# Designing a Minibinder for a GNAT-Family Acetyltransferase

The target is an acetyltransferase (GNAT) family protein from Pseudomonadota.

Target sequence: MRLCKCSCSTAKTTRAWSDNQDSPIGLGRVIGDGGCFFVITDIAVIPQHQKKGVGDRIMRALMNYIQRHAPPSAYISLIASHGTPAFYARYGFEPALPPERAGMFLRIA

Starting minibinder, the first parent sequence: MKSNVFEFFVNSNLGVTKEDVARRALNEVKELYGVSDEEHEFEVEAEVDPPLDPGFVLYAVTVRVREKPPQ

Nothing here has been tested at the bench: the structures, and every effect on binding, are a model's predictions.

## 1. p.Phe6Gln/p.Ser12Lys

How does this variant compare with the parent sequence? Both mutations fall in the binder's first strand. Phe6 packs against the target's Arg29, and Ser12 hydrogen-bonds to the target's Asp22.

Prediction: the variant is far inferior by the score, and the parent sequence stays. The model no longer settles on a binding pose, so there are no new contacts to read. One likely factor is that polar Gln6 replaces a large aromatic side chain, though the two mutations are not separated.

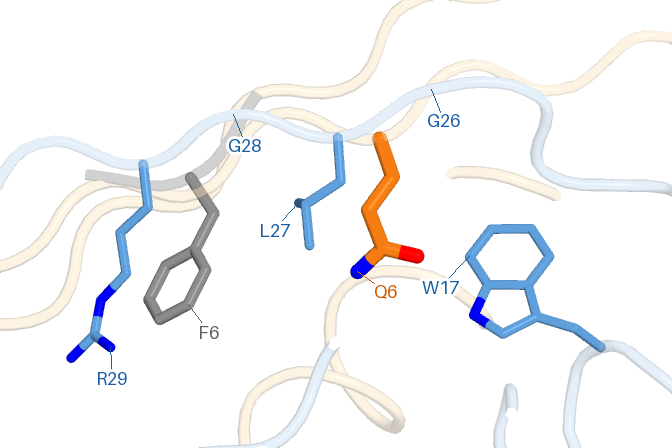
p.Phe6Gln laid onto the parent's pose, with the old side chain gray, the new one orange and target residues Trp17, Gly26, Leu27, Gly28 and Arg29 blue. Only one of the repeated predictions is pictured each time, with dashes for its possible hydrogen bonds; the text goes by what most predictions agree on, which may be fewer bonds.

## 2. p.Val10Leu/p.Ser12Arg

What happens when Val10 grows slightly and Ser12 gains a positive charge? In the parent sequence, Val10 packs on the target's Trp17 and Asp22, while Ser12 hydrogen-bonds to that same Asp22.

Prediction: a large reduction in affinity is expected, and the mutations are dropped. Again no dependable placement on the target emerges. Arginine's charge should suit Asp22, so charge alone does not explain the result, and the contacts offer no other answer.

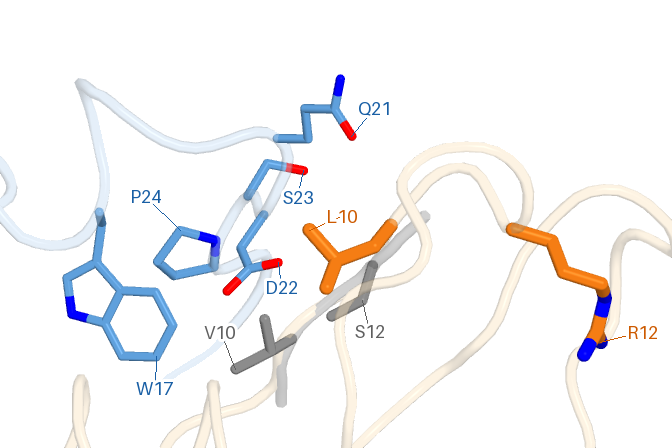
p.Val10Leu/p.Ser12Arg laid onto the parent's pose, near target residues Trp17, Gln21, Asp22, Ser23 and Pro24.

## 3. p.Asn4Thr/p.Phe9Tyr

Do these two strand mutations help? Asn4 hydrogen-bonds to the target's Arg29. Phe9 pairs through its backbone with the target's Ile25 and Gly26, and its ring packs on Ile25 and on Val54, Arg57 and Ile58 of a target helix.

Prediction: by the score this variant is far inferior, so the parent sequence is unchanged. The model cannot place it with confidence. Perhaps uncharged, shorter Thr4 is a poorer partner for Arg29, but the pair arrives together and neither mutation can be blamed alone.

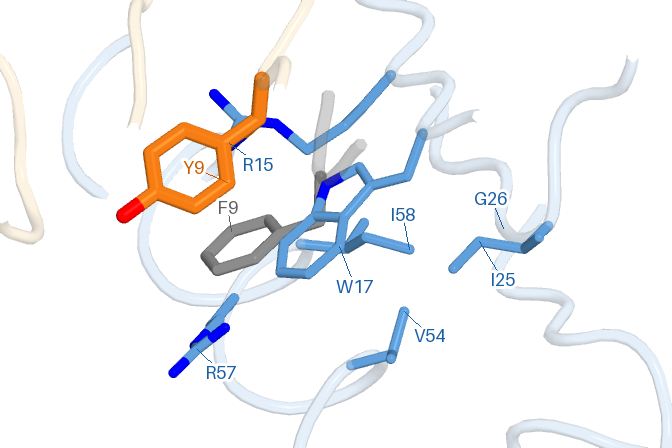
p.Phe9Tyr, with target residues Arg15, Trp17, Ile25, Gly26, Val54, Arg57 and Ile58.

## 4. p.Lys2Tyr/p.Leu52Trp

Can two binder loop positions take aromatic side chains? Lys2 lies against the target's Asp33, and Leu52 packs on the target's His49.

Prediction: affinity is expected to fall sharply, and neither mutation is kept. The predicted complex loses its definition. Tyr2 gives up a positive charge beside Asp33, which may contribute, as may the bulk of Trp52.

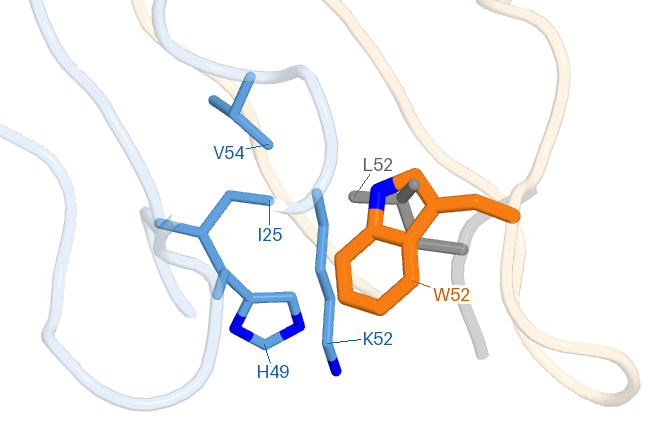
p.Leu52Trp laid onto the parent's pose, near target residues Ile25, His49, Lys52 and Val54.

## 5. p.Asn13His/p.Leu32Ile

What do a loop mutation and a helix mutation do together? Asn13 packs on the target's Gln21. Leu32, in the binder's first helix, packs on the target's Thr14.

Prediction: the variant is plainly inferior by the score, and the parent sequence stands. His13 does well locally: it packs on and hydrogen-bonds to Gln21, and its backbone bonds to Asp22. Ile32, however, only grazes the target's Lys5 and Thr13. Elsewhere, binder Arg24 loses its salt bridge with Asp22. The weakened nonpolar contact at position 32 is a possible cause, not an isolated one.

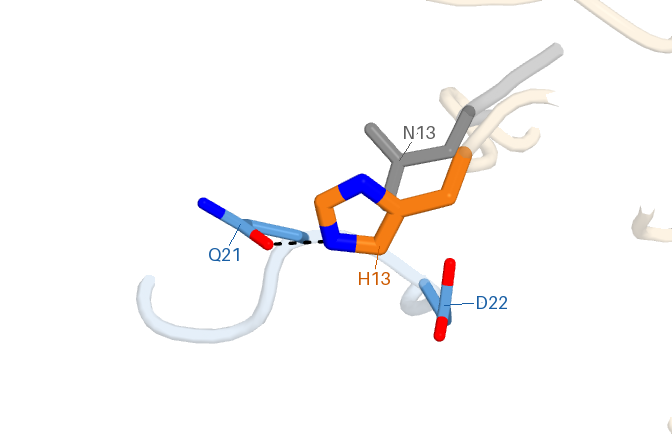
p.Asn13His, with target residues Gln21 and Asp22.

## 6. p.Asn11Gly/p.Asp53Pro

Are these two side chains dispensable? Asn11, in the first strand, pairs backbone to backbone with the target's Ser23. Asp53, in a loop, hydrogen-bonds to the target's His49.

Prediction: no, as a pair they are expected to reduce affinity greatly, and both are discarded. The model finds no reliable pose. Proline has no polar side chain to replace the aspartate's bond to His49, which may be part of the reason.

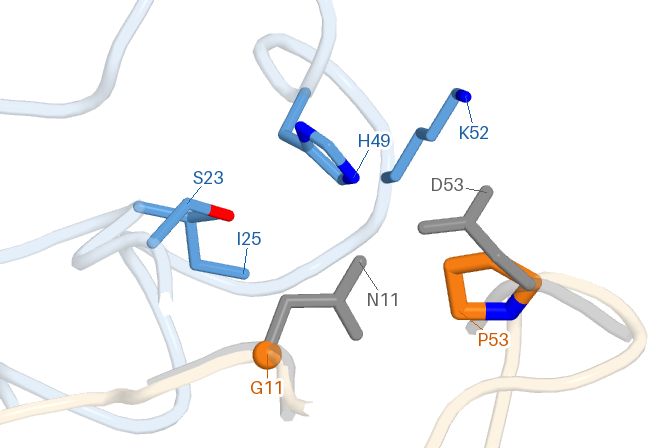
p.Asn11Gly/p.Asp53Pro laid onto the parent's pose, near target residues Ser23, Ile25, His49 and Lys52.

## 7. p.Val16Tyr/p.Leu32Phe

Does adding aromatic bulk at both positions change anything? Val16, in a loop, packs on the target's Asp22, and Leu32 on the target's Thr14.

Prediction: the variant is level with the parent sequence by the score, so it is not carried forward. Tyr16 still packs on Asp22, while Phe32 moves to the target's Lys12 and Thr13. Binder Phe8 and Val10 gain contact with the target's Pro24, but Arg24 loses its salt bridge with Asp22. Gains and losses may simply offset each other.

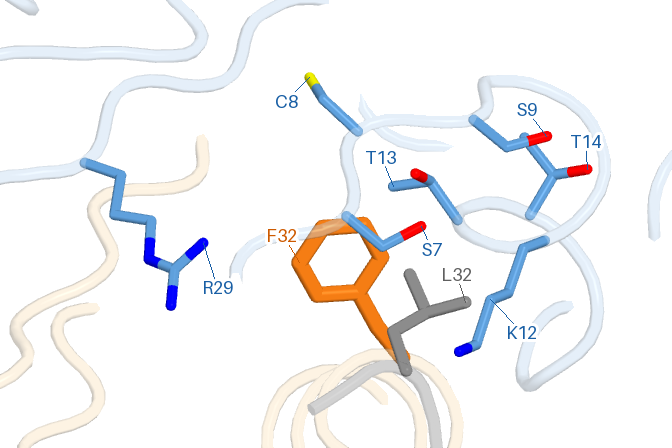
p.Leu32Phe, with target residues Ser7, Cys8, Ser9, Lys12, Thr13, Thr14 and Arg29.

## 8. p.Phe6Gln/p.Glu7Asp

How does p.Phe6Gln fare with a different partner? Phe6 packs on the target's Arg29. Its neighbor Glu7 pairs through its backbone with the target's Gly28 and packs on the target's Ala61.

Prediction: the variant is far inferior by the score, and the parent sequence remains. The binding mode is again unresolved. Replacing an aromatic ring with a polar amide is a plausible weakness shared with variant 1, but p.Phe6Gln has never been tried alone.

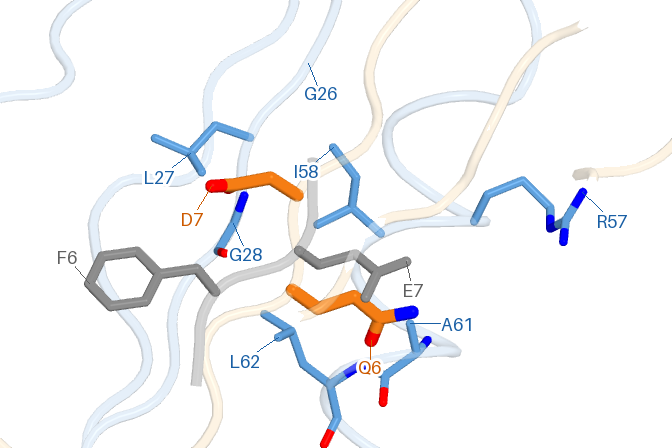
p.Glu7Asp/p.Phe6Gln laid onto the parent's pose, near target residues Gly26, Leu27, Gly28, Arg57, Ile58, Ala61 and Leu62.

## 9. p.Asn4Asp/p.Phe9Tyr

What if p.Phe9Tyr is paired with an acid at position 4? Asn4 hydrogen-bonds to the target's Arg29. Phe9 has backbone bonds to the target's Ile25 and Gly26 and packs on Ile25, Val54, Arg57 and Ile58.

Prediction: this variant is expected to enhance affinity, and both mutations enter the parent sequence. Asp4 forms a salt bridge with Arg29. Tyr9 keeps its backbone bonds and its packing on Val54, Arg57 and Ile58. Opposite charges probably favor Asp4. Variant 3 has the same Tyr9, so the contrast between them rests on Asp rather than Thr at position 4; the effect of Tyr9 itself stays unknown.

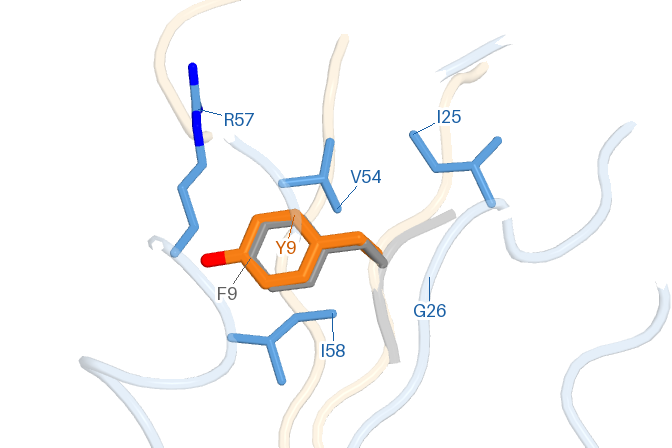
p.Phe9Tyr, with target residues Ile25, Gly26, Val54, Arg57 and Ile58.

## 10. p.Phe8Leu/p.Leu52Asp

Can a smaller nonpolar residue serve at position 8 and an acid at position 52? In the new parent sequence, Phe8 packs on the target's Pro24 and Leu27, and Leu52 packs on the target's Val54.

Prediction: a large loss of affinity is expected, and neither mutation is kept. The model gives no trustworthy arrangement. Placing a charge beside nonpolar Val54 is a likely problem, though this variant alone does not clear p.Phe8Leu.

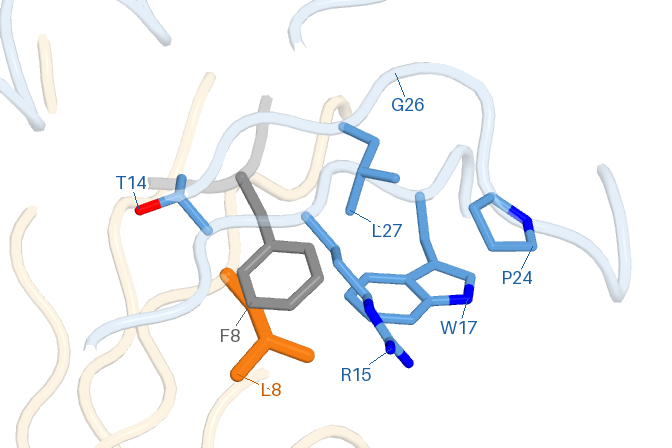
p.Phe8Leu, with target residues Thr14, Arg15, Trp17, Pro24, Gly26 and Leu27.

## 11. p.Glu7Val/p.Phe8Leu

Does p.Phe8Leu behave differently beside a nonpolar residue 7? Glu7 bonds through its backbone to the target's Gly28 and packs on the target's Ala61. Phe8 packs on the target's Pro24 and Leu27.

Prediction: the variant is superior by the score, and both mutations join the parent sequence. Val7 keeps the backbone bond and packs on both Ala61 and Leu62, while Leu8 retains both of Phe8's contacts. Binder Tyr33 also gains a hydrogen bond to the target's Asp42. A nonpolar side chain probably suits Ala61 and Leu62 better than a charged one, but the two mutations share the credit.

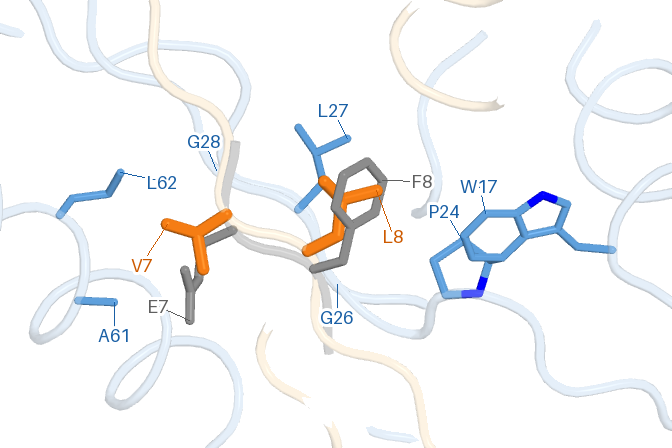
p.Glu7Val/p.Phe8Leu, with target residues Trp17, Pro24, Gly26, Leu27, Gly28, Ala61 and Leu62.

## 12. p.Tyr9Ser/p.Glu28Ile

How much do these two side chains matter? Tyr9 has backbone bonds to the target's Ile25 and Gly26, and its ring packs on Arg57 and Ile58. Glu28, in the first helix, packs on and hydrogen-bonds to the target's Trp17.

Prediction: the variant is inferior by the score, and the parent sequence is retained. Ser9 keeps the backbone bonds but touches only Gly26 and Ile58. Ile28 leaves Trp17 for Pro24, and binder Asp49 loses its salt bridge with Arg57. Serine is probably too small to cover the helix as tyrosine does, though Ile28 may share the blame.

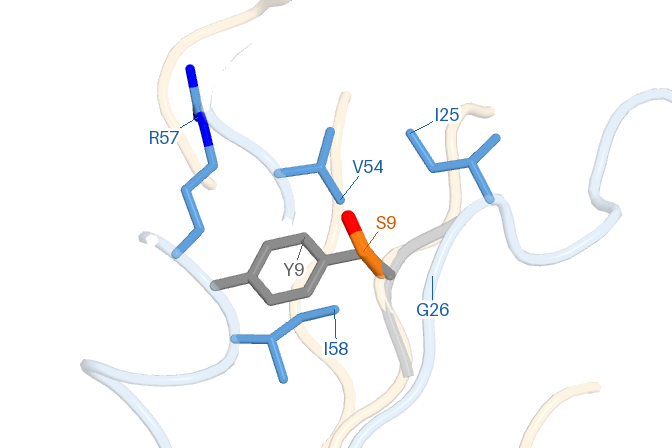
p.Tyr9Ser, with target residues Ile25, Gly26, Val54, Arg57 and Ile58.

## 13. p.Lys2Tyr/p.Asn11Thr

Does p.Lys2Tyr do better with a milder partner? Lys2 packs on the target's Asp33, and Asn11 now packs on the target's Ile25.

Prediction: the variant is expected to reduce affinity, and it is set aside. Tyr2 and Thr11 keep their predecessors' contacts, but binder Ser3 no longer packs on the target's Tyr65. Losing the positive charge beside Asp33 is a possible reason, and the contacts prove nothing firmer.

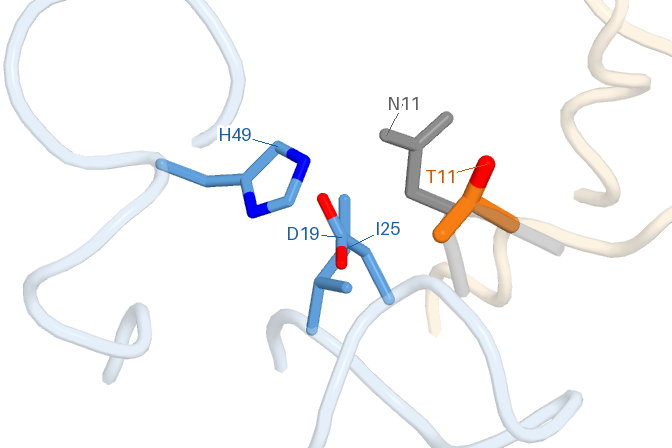
p.Asn11Thr, with target residues Asp19, Ile25 and His49.

## 14. p.Tyr9Glu/p.Pro50Lys

Can position 9 carry a charge? Tyr9 bonds through its backbone to the target's Ile25 and Gly26 and packs on Arg57 and Ile58. Pro50, in a loop, makes a backbone hydrogen bond to Arg57.

Prediction: affinity is expected to stay about the same, so the parent sequence does not change. Glu9 keeps the backbone bonds and packs on Val54, Arg57 and Ile58; Lys50 keeps its backbone bond. Glutamate's negative charge near Arg57 may make up for the lost ring.

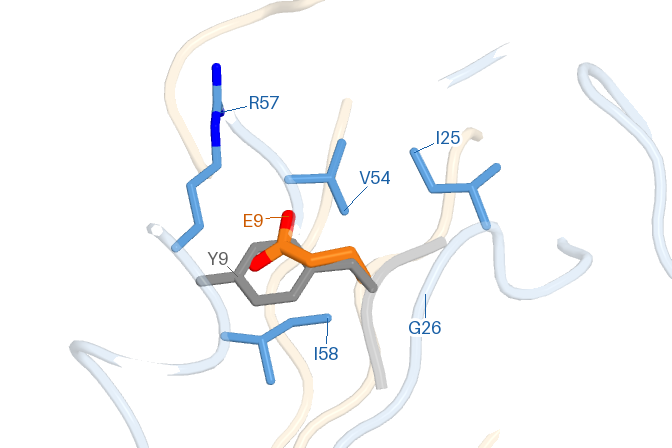
p.Tyr9Glu, with target residues Ile25, Gly26, Val54, Arg57 and Ile58.

## 15. p.Val16Ile/p.Leu58Arg

What follows from a subtle loop mutation and a new charge in the third strand? Val16 packs on the target's Asp22, and Leu58 on the target's Arg57.

Prediction: the variant is inferior by the score and goes no further. Ile16 has only marginal contact with Asp22, and Arg58 sits close to Arg57. Repulsion between these two positive charges is the likeliest reason, though Ile16 may add to it.

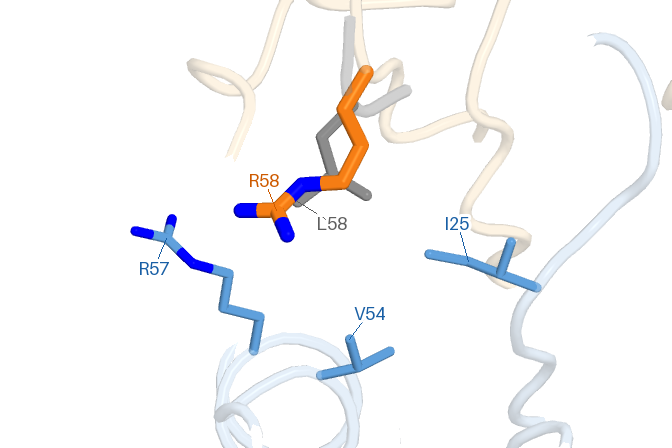
p.Leu58Arg, with target residues Ile25, Val54 and Arg57.

## 16. p.Phe6Leu/p.Asp53Ala

Is a nonpolar side chain enough at position 6, or does the ring matter? Phe6 packs on the target's Arg29. Asp53 now has only slight contact with the target's His49 and Lys52.

Prediction: affinity is expected to drop severely, and the parent sequence holds. The whole binder shifts. Leu6 pairs with the target's Val30 and packs on Val30 and Tyr65, while Ala53 has no lasting contact. Ser3 loses its backbone bond to the target's Gly32. Leucine lacks the aromatic ring that rests on Arg29, which may matter here.

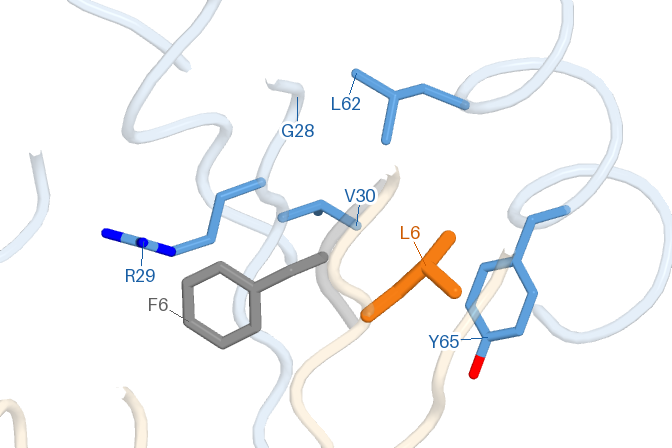
p.Phe6Leu, with target residues Gly28, Arg29, Val30, Leu62 and Tyr65.

## 17. p.Val5Met/p.Val16Lys

Do a longer nonpolar side chain and a new positive charge add anything? Val5 pairs through its backbone with the target's Val30 and packs on Tyr65. Val16 packs on the target's Asp22.

Prediction: the variant matches the parent sequence by the score and is not adopted. Met5 keeps the backbone bond and packs on Val30, Leu62 and Tyr65, and Lys16 forms a salt bridge with Asp22. Yet Ser3 loses Tyr65, and binder Leu52 loses Val54. These losses may cancel the local gains.

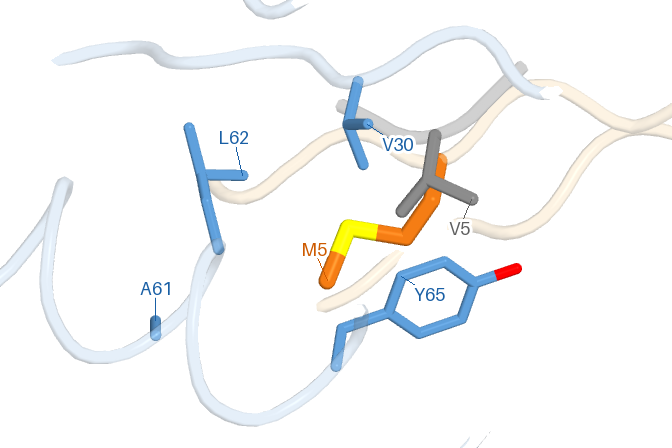
p.Val5Met, with target residues Val30, Ala61, Leu62 and Tyr65.

## 18. p.Asn11Tyr/p.Ser12Tyr

Can the end of the first strand hold two tyrosines? Asn11 packs on the target's Ile25, and Ser12 has only slight contact with the target's Asp22.

Prediction: the variant is inferior by the score, and the parent sequence stays. Tyr11 still packs on Ile25, and Tyr12 now packs on Asp22. Elsewhere, binder Leu52 loses Val54 and Leu58 loses Arg57. Two bulky rings side by side may disturb the surrounding fit.

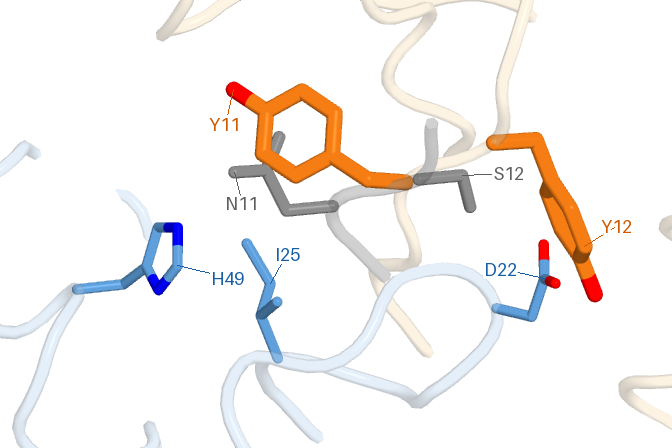
p.Asn11Tyr/p.Ser12Tyr, with target residues Asp22, Ile25 and His49.

## The final design

The best design is the parent sequence set by variant 11. It carries p.Asn4Asp/p.Glu7Val/p.Phe8Leu/p.Phe9Tyr and is far superior to the starting design by the score.

Final sequence: MKSDVFVLYVNSNLGVTKEDVARRALNEVKELYGVSDEEHEFEVEAEVDPPLDPGFVLYAVTVRVREKPPQ

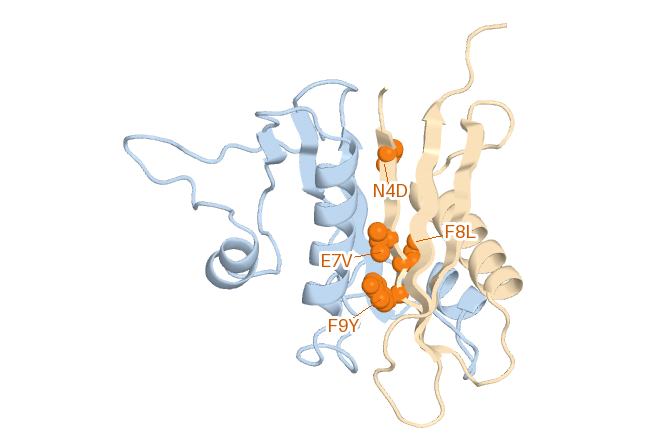
The whole final complex, with the target pale blue, the binder pale orange and the side chains that differ from the start shown as orange spheres.

## What this target wants from a binder

The predictions favor a binder whose first strand pairs, backbone to backbone, with the target strand around Ile25 to Gly32, while its side chains meet the neighboring helix.

Position 4 favors a negative charge facing Arg29; this is the best-isolated lesson, since Asp succeeds where Thr fails beside the same Tyr9. Position 7 appears to want a nonpolar side chain against Ala61 and Leu62. Position 8 accepts leucine against Pro24 and Leu27. Position 9 needs reach over Val54, Arg57 and Ile58: tyrosine or glutamate serves, while serine looks too small.

Phe6 is best kept, as all three variants that replace it are far inferior, though never with that mutation alone. Lys2 beside Asp33 and Leu52 near Val54 also look worth keeping, with the same caution. Position 16 is forgiving: tyrosine and lysine there leave the score level. At position 12, none of the three replacements helps.

The predictions advise against a positive charge near Arg57 and an acid beside Val54. They also suggest that a new local contact is not enough if it costs contacts elsewhere.